The target here is a P-II family nitrogen regulator from an Acholeplasmataceae bacterium, one of a widespread family of proteins that help cells track their nitrogen status. The binder is a nanobody, a single antibody domain that usually grips its target through three loops, CDR1, CDR2 and CDR3. Residues are numbered sequentially along each chain as shown, not by an antibody scheme.

Target sequence: MKAVVIVLNDLNYLDEVLEAFVRLGVEGATILDSYGMGKALRDSKSLNYLMKGSIERSIPKETESSKTIFSIVPDNEKADFLIKTIESILYRSESKLVGFLFSLPVSSINPIIKK

Starting nanobody: QVQLQESGGGLVQPGGSLRLSCAASGSISSILIMGWYRQVPGKERELVATILDSGSTYFADSARGRFTISRGNAKNTVYLQMNNLKPEDTAVYYCWSWSYDEKGGETWGQGTQVTVSS

Folding the sequences together gives this model.
Amino acid sequence: MKAVVIVLNDLNYLDEVLEAFVRLGVEGATILDSYGMGKALRDSKSLNYLMKGSIERSIPKETESSKTIFSIVPDNEKADFLIKTIESILYRSESKLVGFLFSLPVSSINPIIKK
Amino acid sequence: QVQLQESGGGLVQPGGSLRLSCAASGSISSILIMGWYRQVPGKERELVATILDSGSTYFADSARGRFTISRGNAKNTVYLQMNNLKPEDTAVYYCWSWSYDEKGGETWGQGTQVTVSS
Repeated sequence: MKAVVIVLNDLNYLDEVLEAFVRLGVEGATILDSYGMGKALRDSKSLNYLMKGSIERSIPKETESSKTIFSIVPDNEKADFLIKTIESILYRSESKLVGFLFSLPVSSINPIIKK
Repeated sequence: QVQLQESGGGLVQPGGSLRLSCAASGSISSILIMGWYRQVPGKERELVATILDSGSTYFADSARGRFTISRGNAKNTVYLQMNNLKPEDTAVYYCWSWSYDEKGGETWGQGTQVTVSS
């Protein structure tokens, strides 16, 4: 089984990403508000000096907040297909930074469900 | 809008083969996924196989190893090759598609009957 993780910067695509989960039979996902290192550096009084020179050029300016979406997918082939499906959706974005996704092997899942 | 037309169903003996076809028409340039579901009376539709526009495929456990899915040259036709058919494969098979940018951009065909019986 795999955890599928998506860090999404172009939030115009959030609904289509979630629809892909539903249509491919992934029962649910967790959505976190997130932000990148670029925002953290810009907002820090002690660290904002690092946003000069080469670091500034390597950190995209147009997207500083994001959503992080993840789900545990028991079927590895389904997880791989979901990843490819989401890639196809997100490649349609005109944004310079759209996001990225990855998967991790998961050894166990323990739902805490009463009754 | 997308329209889907299935063909190729029928009666076959156990161990036999069938090839289902699904032709898409209408707004086909926005189709992301095409595939096949099947339904036994009294049960919910279940996924059989899907294919992305890129050519990547997915199969449910019940179809894996016996069925293959492919697109035609024009990419508006999808084929399901079903080999080593078993009586439990008896169902109505529905072509299915999902398109970009449409709320509920899911489309179903009318279904084609597959019967596996001696």

All the structures and binding effects described here were computed by a prediction model; none was measured in a laboratory.

In its modelled pose, the starting nanobody sat mainly on two target helices. One offered E16, E19, A20 and R23, a mostly charged strip. The other ran from E77 through F81, K84 and T85 to S88, I89 and R92, with greasy side chains set among polar ones. From CDR1, the binder's L32 packed on I89. From CDR2, T50 and L52 covered F81, while Y58 hydrogen-bonded to D75 and packed on E77, K78 and F81. Next to it, framework residue R64 formed salt bridges with D75 and E77, although the binder's D61 placed a like charge near D75. CDR3 supplied W96 and W98 around R23, Y100 against R92, and E106 in a salt bridge with R23. W98 also hydrogen-bonded to E19 and packed on E19, A20 and I89.

The first trial made the replacement L32->I in CDR1, where the leucine had packed on target I89. Predicted binding scored below the parent sequence, so L32 stayed. The isoleucine made only faint contact with S88 and I89. It is as greasy as leucine and the same size, so the difference in branching probably cost it the fit.

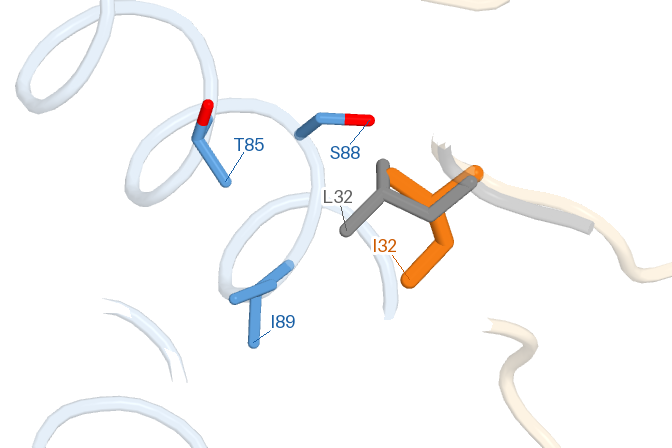
L32->I in close-up, with the old side chain gray, the new one orange and target residues T85, S88 and I89 blue. Dashes in these pictures mark polar contacts in a single prediction; the text follows the consensus of the predictions, so the two can differ.

Trial 2 turned to CDR2 with T57->A. The threonine only grazed the target's F81. The variant scored level with the parent sequence in predicted binding, and the parent was kept. A57 grazed F81 in the same way, so trimming a side chain that did little appears to have changed little.

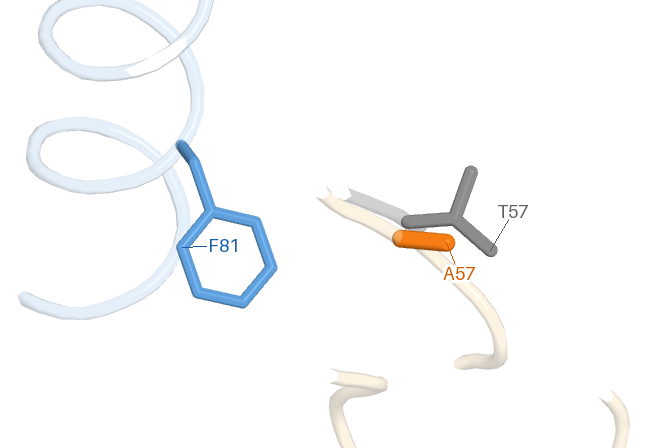
T57->A in close-up, with target residue F81.

The next replacement was L52->V, also in CDR2, where the leucine had packed on F81, K84 and T85. This design scored above its parent in the predictions and became the new parent sequence. V52 held F81 and T85 but let go of K84. Nearby, L32 now reached T85, I33 packed on F81 and D53 hydrogen-bonded to S88, while W98 lost its hydrogen bond to E19 and its packing on I89. The smaller side chain may simply have let the neighbouring residues settle closer.

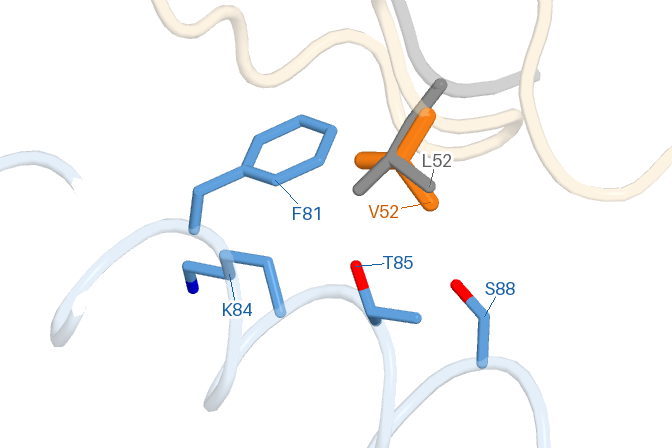
L52->V in close-up, with target residues F81, K84, T85 and S88.

Trial 4 paired S56->Q in CDR2 with G104->W in CDR3. S56 had packed on K84, and the backbone of G104 had hydrogen-bonded to R23. Predicted binding scored far below the parent sequence, which was retained. The model found no pose it could trust, so there are no new contacts to read. Swapping the smallest residue for the bulkiest at 104 is a plausible cause, but the pair cannot be separated.

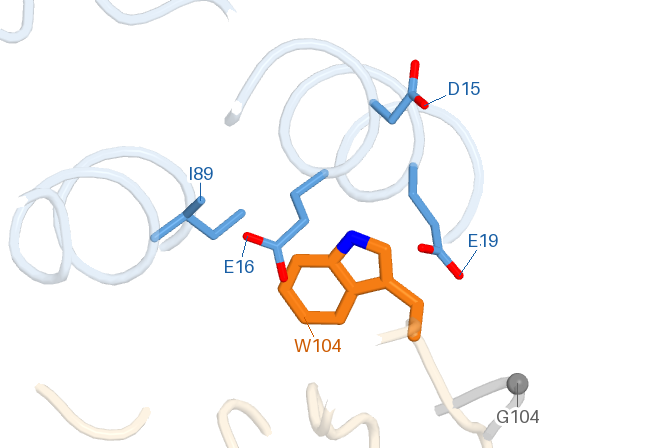
G104->W in close-up, the variant laid onto the earlier design's pose, with target residues D15, E16, E19 and I89.

In trial 5, L32->N was combined with F59->Q. L32 was packing on T85 and I89, whereas F59 had no steady contact with the target. The double variant scored far below the parent sequence in predicted binding and was dropped, with no reliable pose to examine. Both replacements put a polar side chain where a greasy one had been; at 32, that would be expected to weaken the packing on I89.

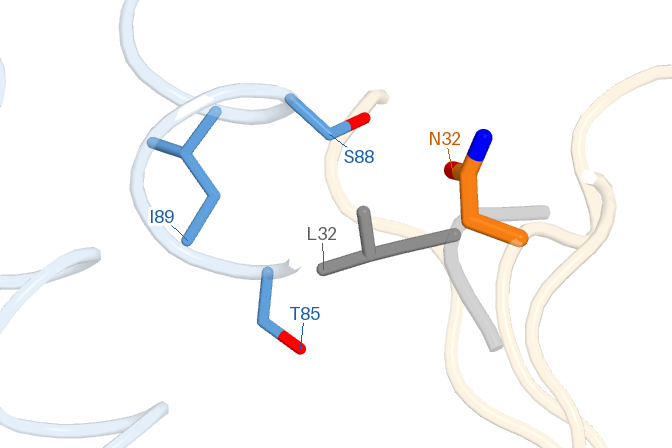
L32->N in close-up, with target residues T85, S88 and I89.

Trial 6 joined T57->Y in CDR2 to Y100->R in CDR3. T57 still only brushed F81, while Y100 packed on S88, I89 and R92 and hydrogen-bonded to the backbone of S88. The result scored below the parent sequence in the predictions, which went forward unchanged. Y57 did no more than T57 had. R100 gained a salt bridge with E16 but gave up S88 and I89, and it brought its positive charge close to that of R92, a likely source of repulsion.

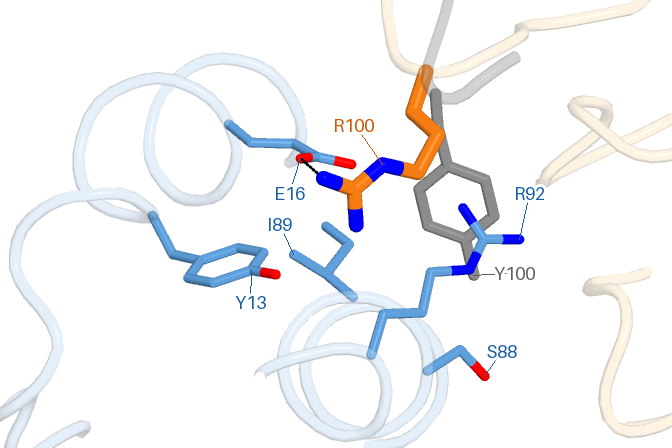
Y100->R in close-up, with target residues Y13, E16, S88, I89 and R92.

Next came L32->M with V52->N. L32 packed on T85 and I89, and V52 on F81 and T85. Predicted binding scored far below the parent sequence, and neither replacement was kept. No dependable pose emerged. Asparagine is a poor match for greasy F81, which may explain part of the drop, though the share owed to methionine is unknown.

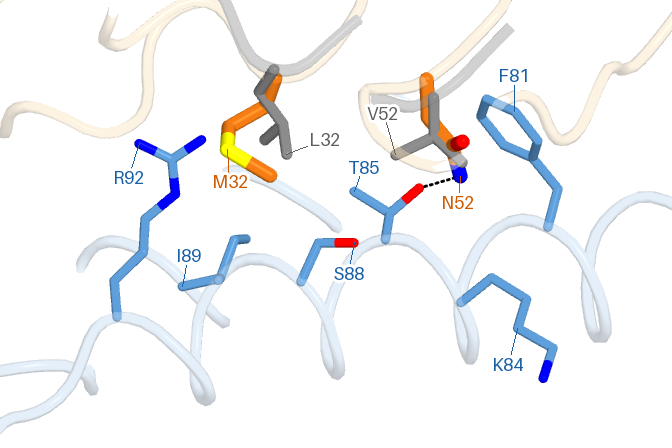
L32->M and V52->N in close-up, with target residues F81, K84, T85, S88, I89 and R92.

Trial 8 made the replacements I33->L in CDR1 and S56->W in CDR2. I33 had packed on F81 and T85, and S56 on K84. Together they scored above the parent sequence in predicted binding, and the double variant took its place. L33 kept F81 but not T85, while W56 covered both F81 and K84. The broad aromatic surface of tryptophan probably helped, but the two changes were never tested apart.

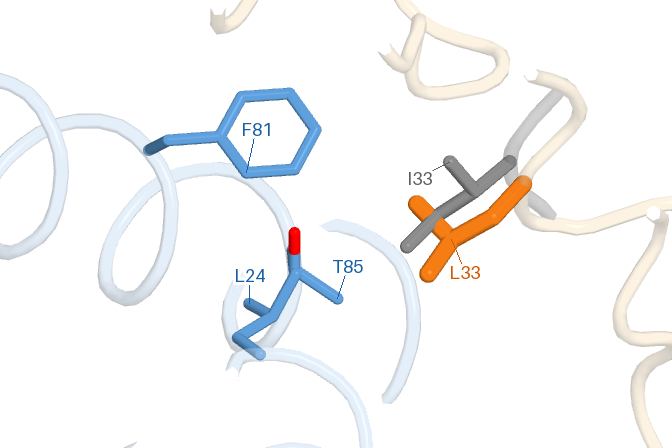
I33->L in close-up, with target residues L24, F81 and T85.

Trial 9 was a single replacement in CDR3, E106->D. The glutamate packed on the target's R23 and formed a salt bridge with it. The shorter acid scored about level with the parent sequence in the predictions, so E106 remained. D106 made the same two contacts, which suggests that the negative charge mattered more here than the length of the side chain.

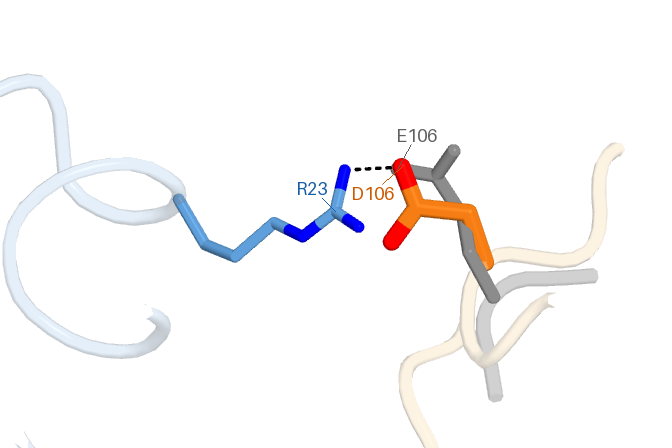
E106->D in close-up, with target residue R23.

In trial 10, D53->T in CDR2 came with W98->F in CDR3. D53 hydrogen-bonded to S88, and W98 packed on E19, A20 and R23. This combination scored far below the parent sequence in predicted binding and was set aside. With no trustworthy pose, the contacts cannot explain the fall or divide it between the two positions.

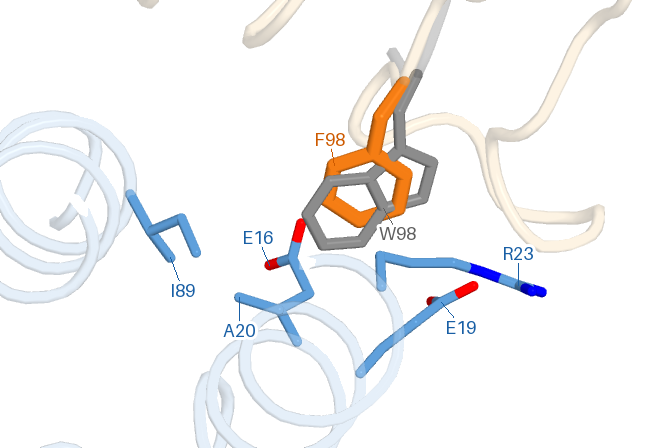
W98->F in close-up, with target residues E16, E19, A20, R23 and I89.

Trial 11 changed two CDR3 residues, W98->D and Y100->I. At that point W98 packed on E19, A20 and R23, and Y100 on S88, I89 and R92. The pair scored above the parent sequence in the predictions and became the new parent. D98 packed on R23 and formed a salt bridge with it. I100 moved in among E16, E19, A20 and I89, and its backbone hydrogen-bonded to R92, as did that of S99. L32 traded T85 for S88, and E102 came near E16, a like charge. An acid facing R23 and a greasy side chain against A20 and I89 are both sensible matches, but the gain belongs to the pair.

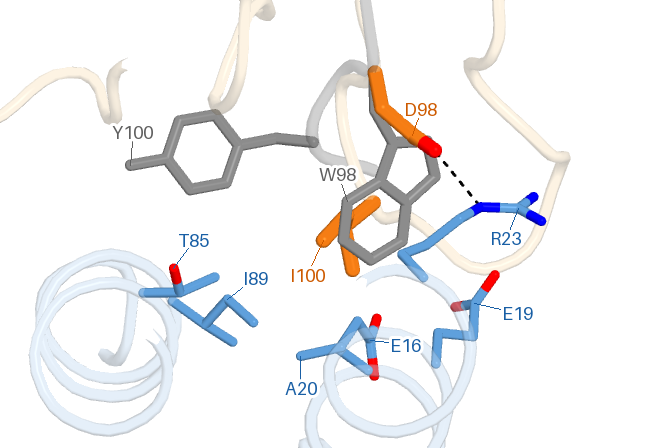
W98->D and Y100->I in close-up, the old binder laid onto the new pose, with target residues E16, E19, A20, R23, T85 and I89.

Trial 12 tested E102->P in CDR3, where the glutamate lay close to the like charges of D15 and E16. Predicted binding scored much the same as the parent sequence, and E102 was retained. P102 packed on E16. Removing the apparent repulsion brought no clear benefit, so that clash was probably mild.

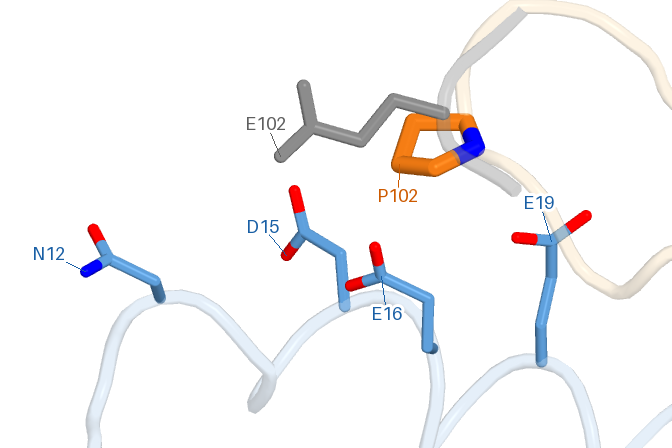
E102->P in close-up, with target residues N12, D15, E16 and E19.

Trial 13 took two CDR2 positions, S54->L and Y58->P. S54 only skimmed S88, but Y58 hydrogen-bonded to D75 and packed on E77, K78 and F81. The double variant scored far below the parent sequence in predicted binding and went no further. Its pose could not be relied on. Proline has neither the aromatic ring nor the hydroxyl of tyrosine, so the loss of Y58 is a reasonable suspect, with S54->L a possible contributor.

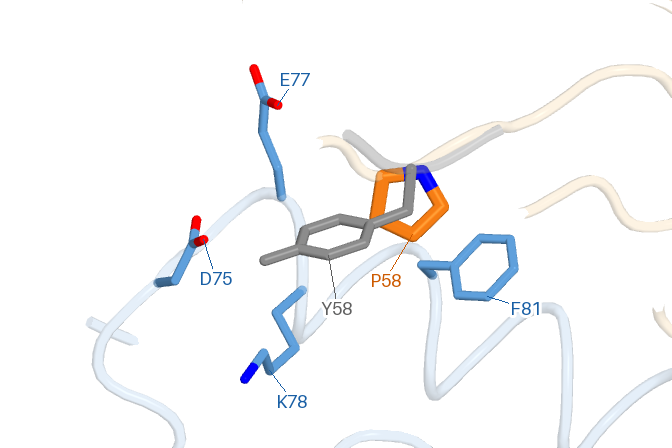
Y58->P in close-up, the variant laid onto the earlier design's pose, with target residues D75, E77, K78 and F81.

L32->M returned in trial 14, this time beside S54->F. L32 packed on S88 and I89, and S54 still just met S88. Again the predictions scored the pair far below the parent sequence, which stood. No credible pose was available, so the contacts give no reason; a large aromatic at 54 may have been hard to accommodate.

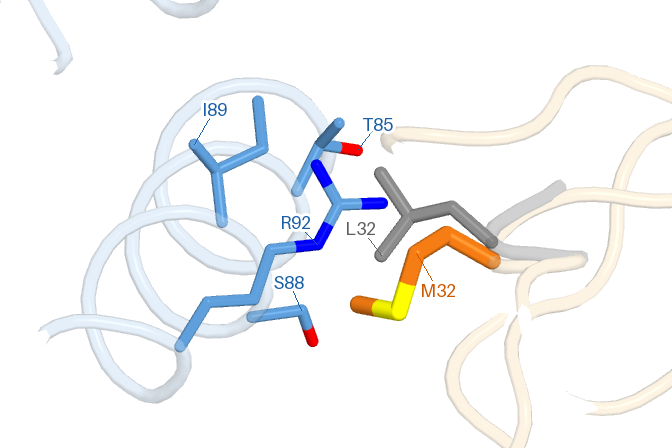
L32->M in close-up, the variant laid onto the earlier design's pose, with target residues T85, S88, I89 and R92.

Trial 15 combined L33->M in CDR1 with E106->D in CDR3. L33 packed on F81 and T85, while E106 had by now only a slight contact with R23. Predicted binding scored far below the parent sequence, so both original residues stayed. D106 regained a salt bridge with R23, and D53 formed one with R92, yet M33 merely grazed R23, F81 and T85. The weakened greasy contact at 33 is the likelier culprit, since the added salt bridges did not rescue the design.

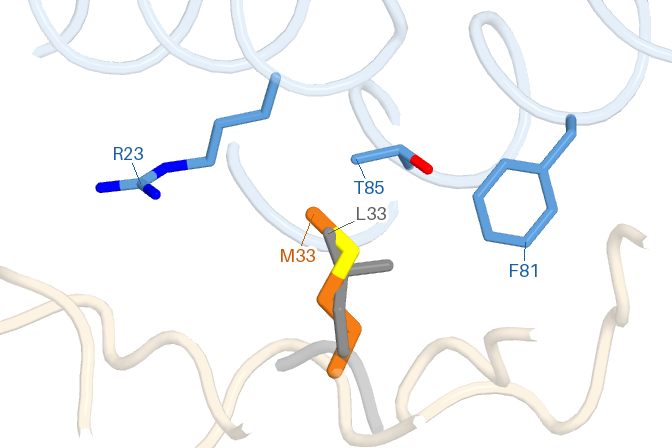
L33->M in close-up, with target residues R23, F81 and T85.

Trial 16 put L32->Y together with Y58->D. L32 packed on S88 and I89; Y58 held D75 by a hydrogen bond and packed on E77, K78 and F81. The outcome scored far below the parent sequence in the predictions, and the parent was kept. Y32 packed on T85 and I89, but D58 kept only F81, and R64 lost its salt bridge with D75 and its packing on E77. An acid at 58, close to the acidic D75 and E77, is a likely part of the problem.

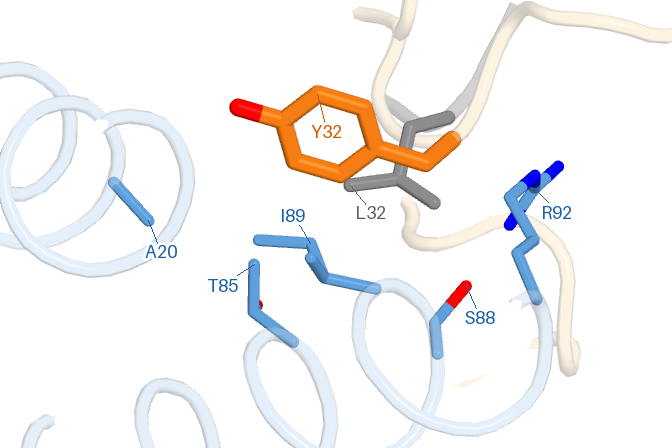
L32->Y in close-up, with target residues A20, T85, S88, I89 and R92.

Trial 17 was D101->K in CDR3, where the aspartate had slight contact with E16 and E19. It scored on a par with the parent sequence in predicted binding, and D101 was kept. K101 packed on R92 instead, and E102 no longer crowded E16. Any relief there may have been offset by placing one positive side chain against another.

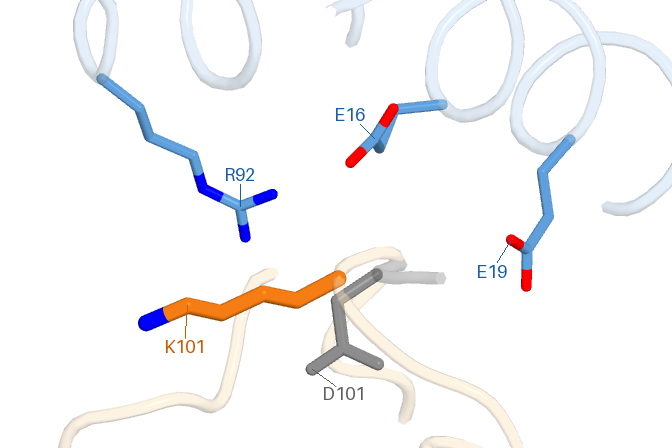
D101->K in close-up, with target residues E16, E19 and R92.

Trial 18 paired D53->E with T57->V in CDR2. D53 hydrogen-bonded to S88, and T57 touched F81 only lightly. Predicted binding scored about even with the parent sequence, which remained in place. E53 packed on S88 without the hydrogen bond, and V57 touched F81 as lightly as before. That one hydrogen bond therefore seems dispensable, at least in this pairing.

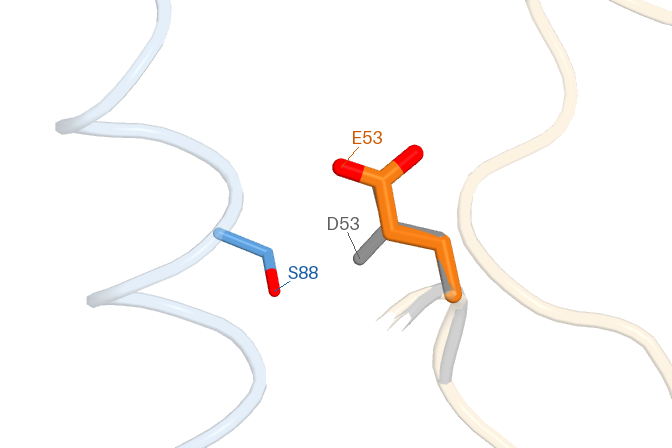
D53->E in close-up, with target residue S88.

Trial 19 joined L33->T in CDR1 to Y58->V in CDR2. L33 packed on F81 and T85, and Y58 made its usual hydrogen bond to D75 and packed on E77, K78 and F81. The pair scored far below the parent sequence in the predictions and was not adopted. The model gave no firm pose. Threonine is smaller and more polar than leucine, and valine cannot replace tyrosine's ring or hydroxyl, so either change could have hurt.

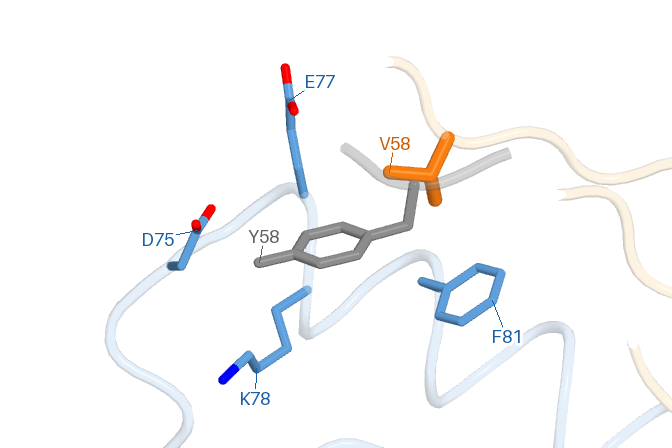
Y58->V in close-up, with target residues D75, E77, K78 and F81.

The best design overall was therefore the one from trial 11, which carries I33->L, L52->V, S56->W, W98->D and Y100->I. Its predicted binding scored far above that of the starting nanobody, and its modelled interface was confident.

Final nanobody: QVQLQESGGGLVQPGGSLRLSCAASGSISSILLMGWYRQVPGKERELVATIVDSGWTYFADSARGRFTISRGNAKNTVYLQMNNLKPEDTAVYYCWSDSIDEKGGETWGQGTQVTVSS

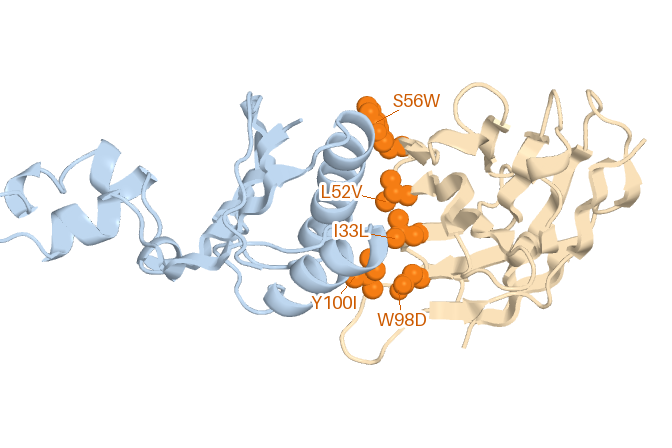
The whole final complex, with the target pale blue, the binder pale orange and the side chains that differ from the start shown as orange spheres.

What the predictions favor on this target is a greasy centre with well-placed charges around it. The centre is the stretch from F81 to I89. Leucine at 32 outscored every alternative tried, although only isoleucine was tested alone. Leucine at 33 did well beside W56, and the designs that replaced it with methionine or threonine fell far behind, each with a second change. At 52, compact valine was clearly favored over leucine, while asparagine appeared only in a failing pair. Tryptophan at 56 offers broad cover for F81 and K84.

Around that centre, Y58 looks like an anchor: proline, aspartate and valine all came with large losses, though always in company. Beside it, R64 suits the acidic D75 and E77. In CDR3, an acid at 98 can pair with R23, and a greasy isoleucine at 100 fits against A20 and I89, a combination supported only as a pair.

The predictions warn against polar side chains facing F81 or I89, acids near D75 and E77, and positive charge beside R92 unless something repays it. Large side chains at 54 and 104 appeared only in designs that fell far behind, so they carry risk, not proof of harm. Positions 57, 101, 102 and 106 tolerated single replacements with little change, which makes them better places for adjusting other properties than for seeking tighter predicted binding.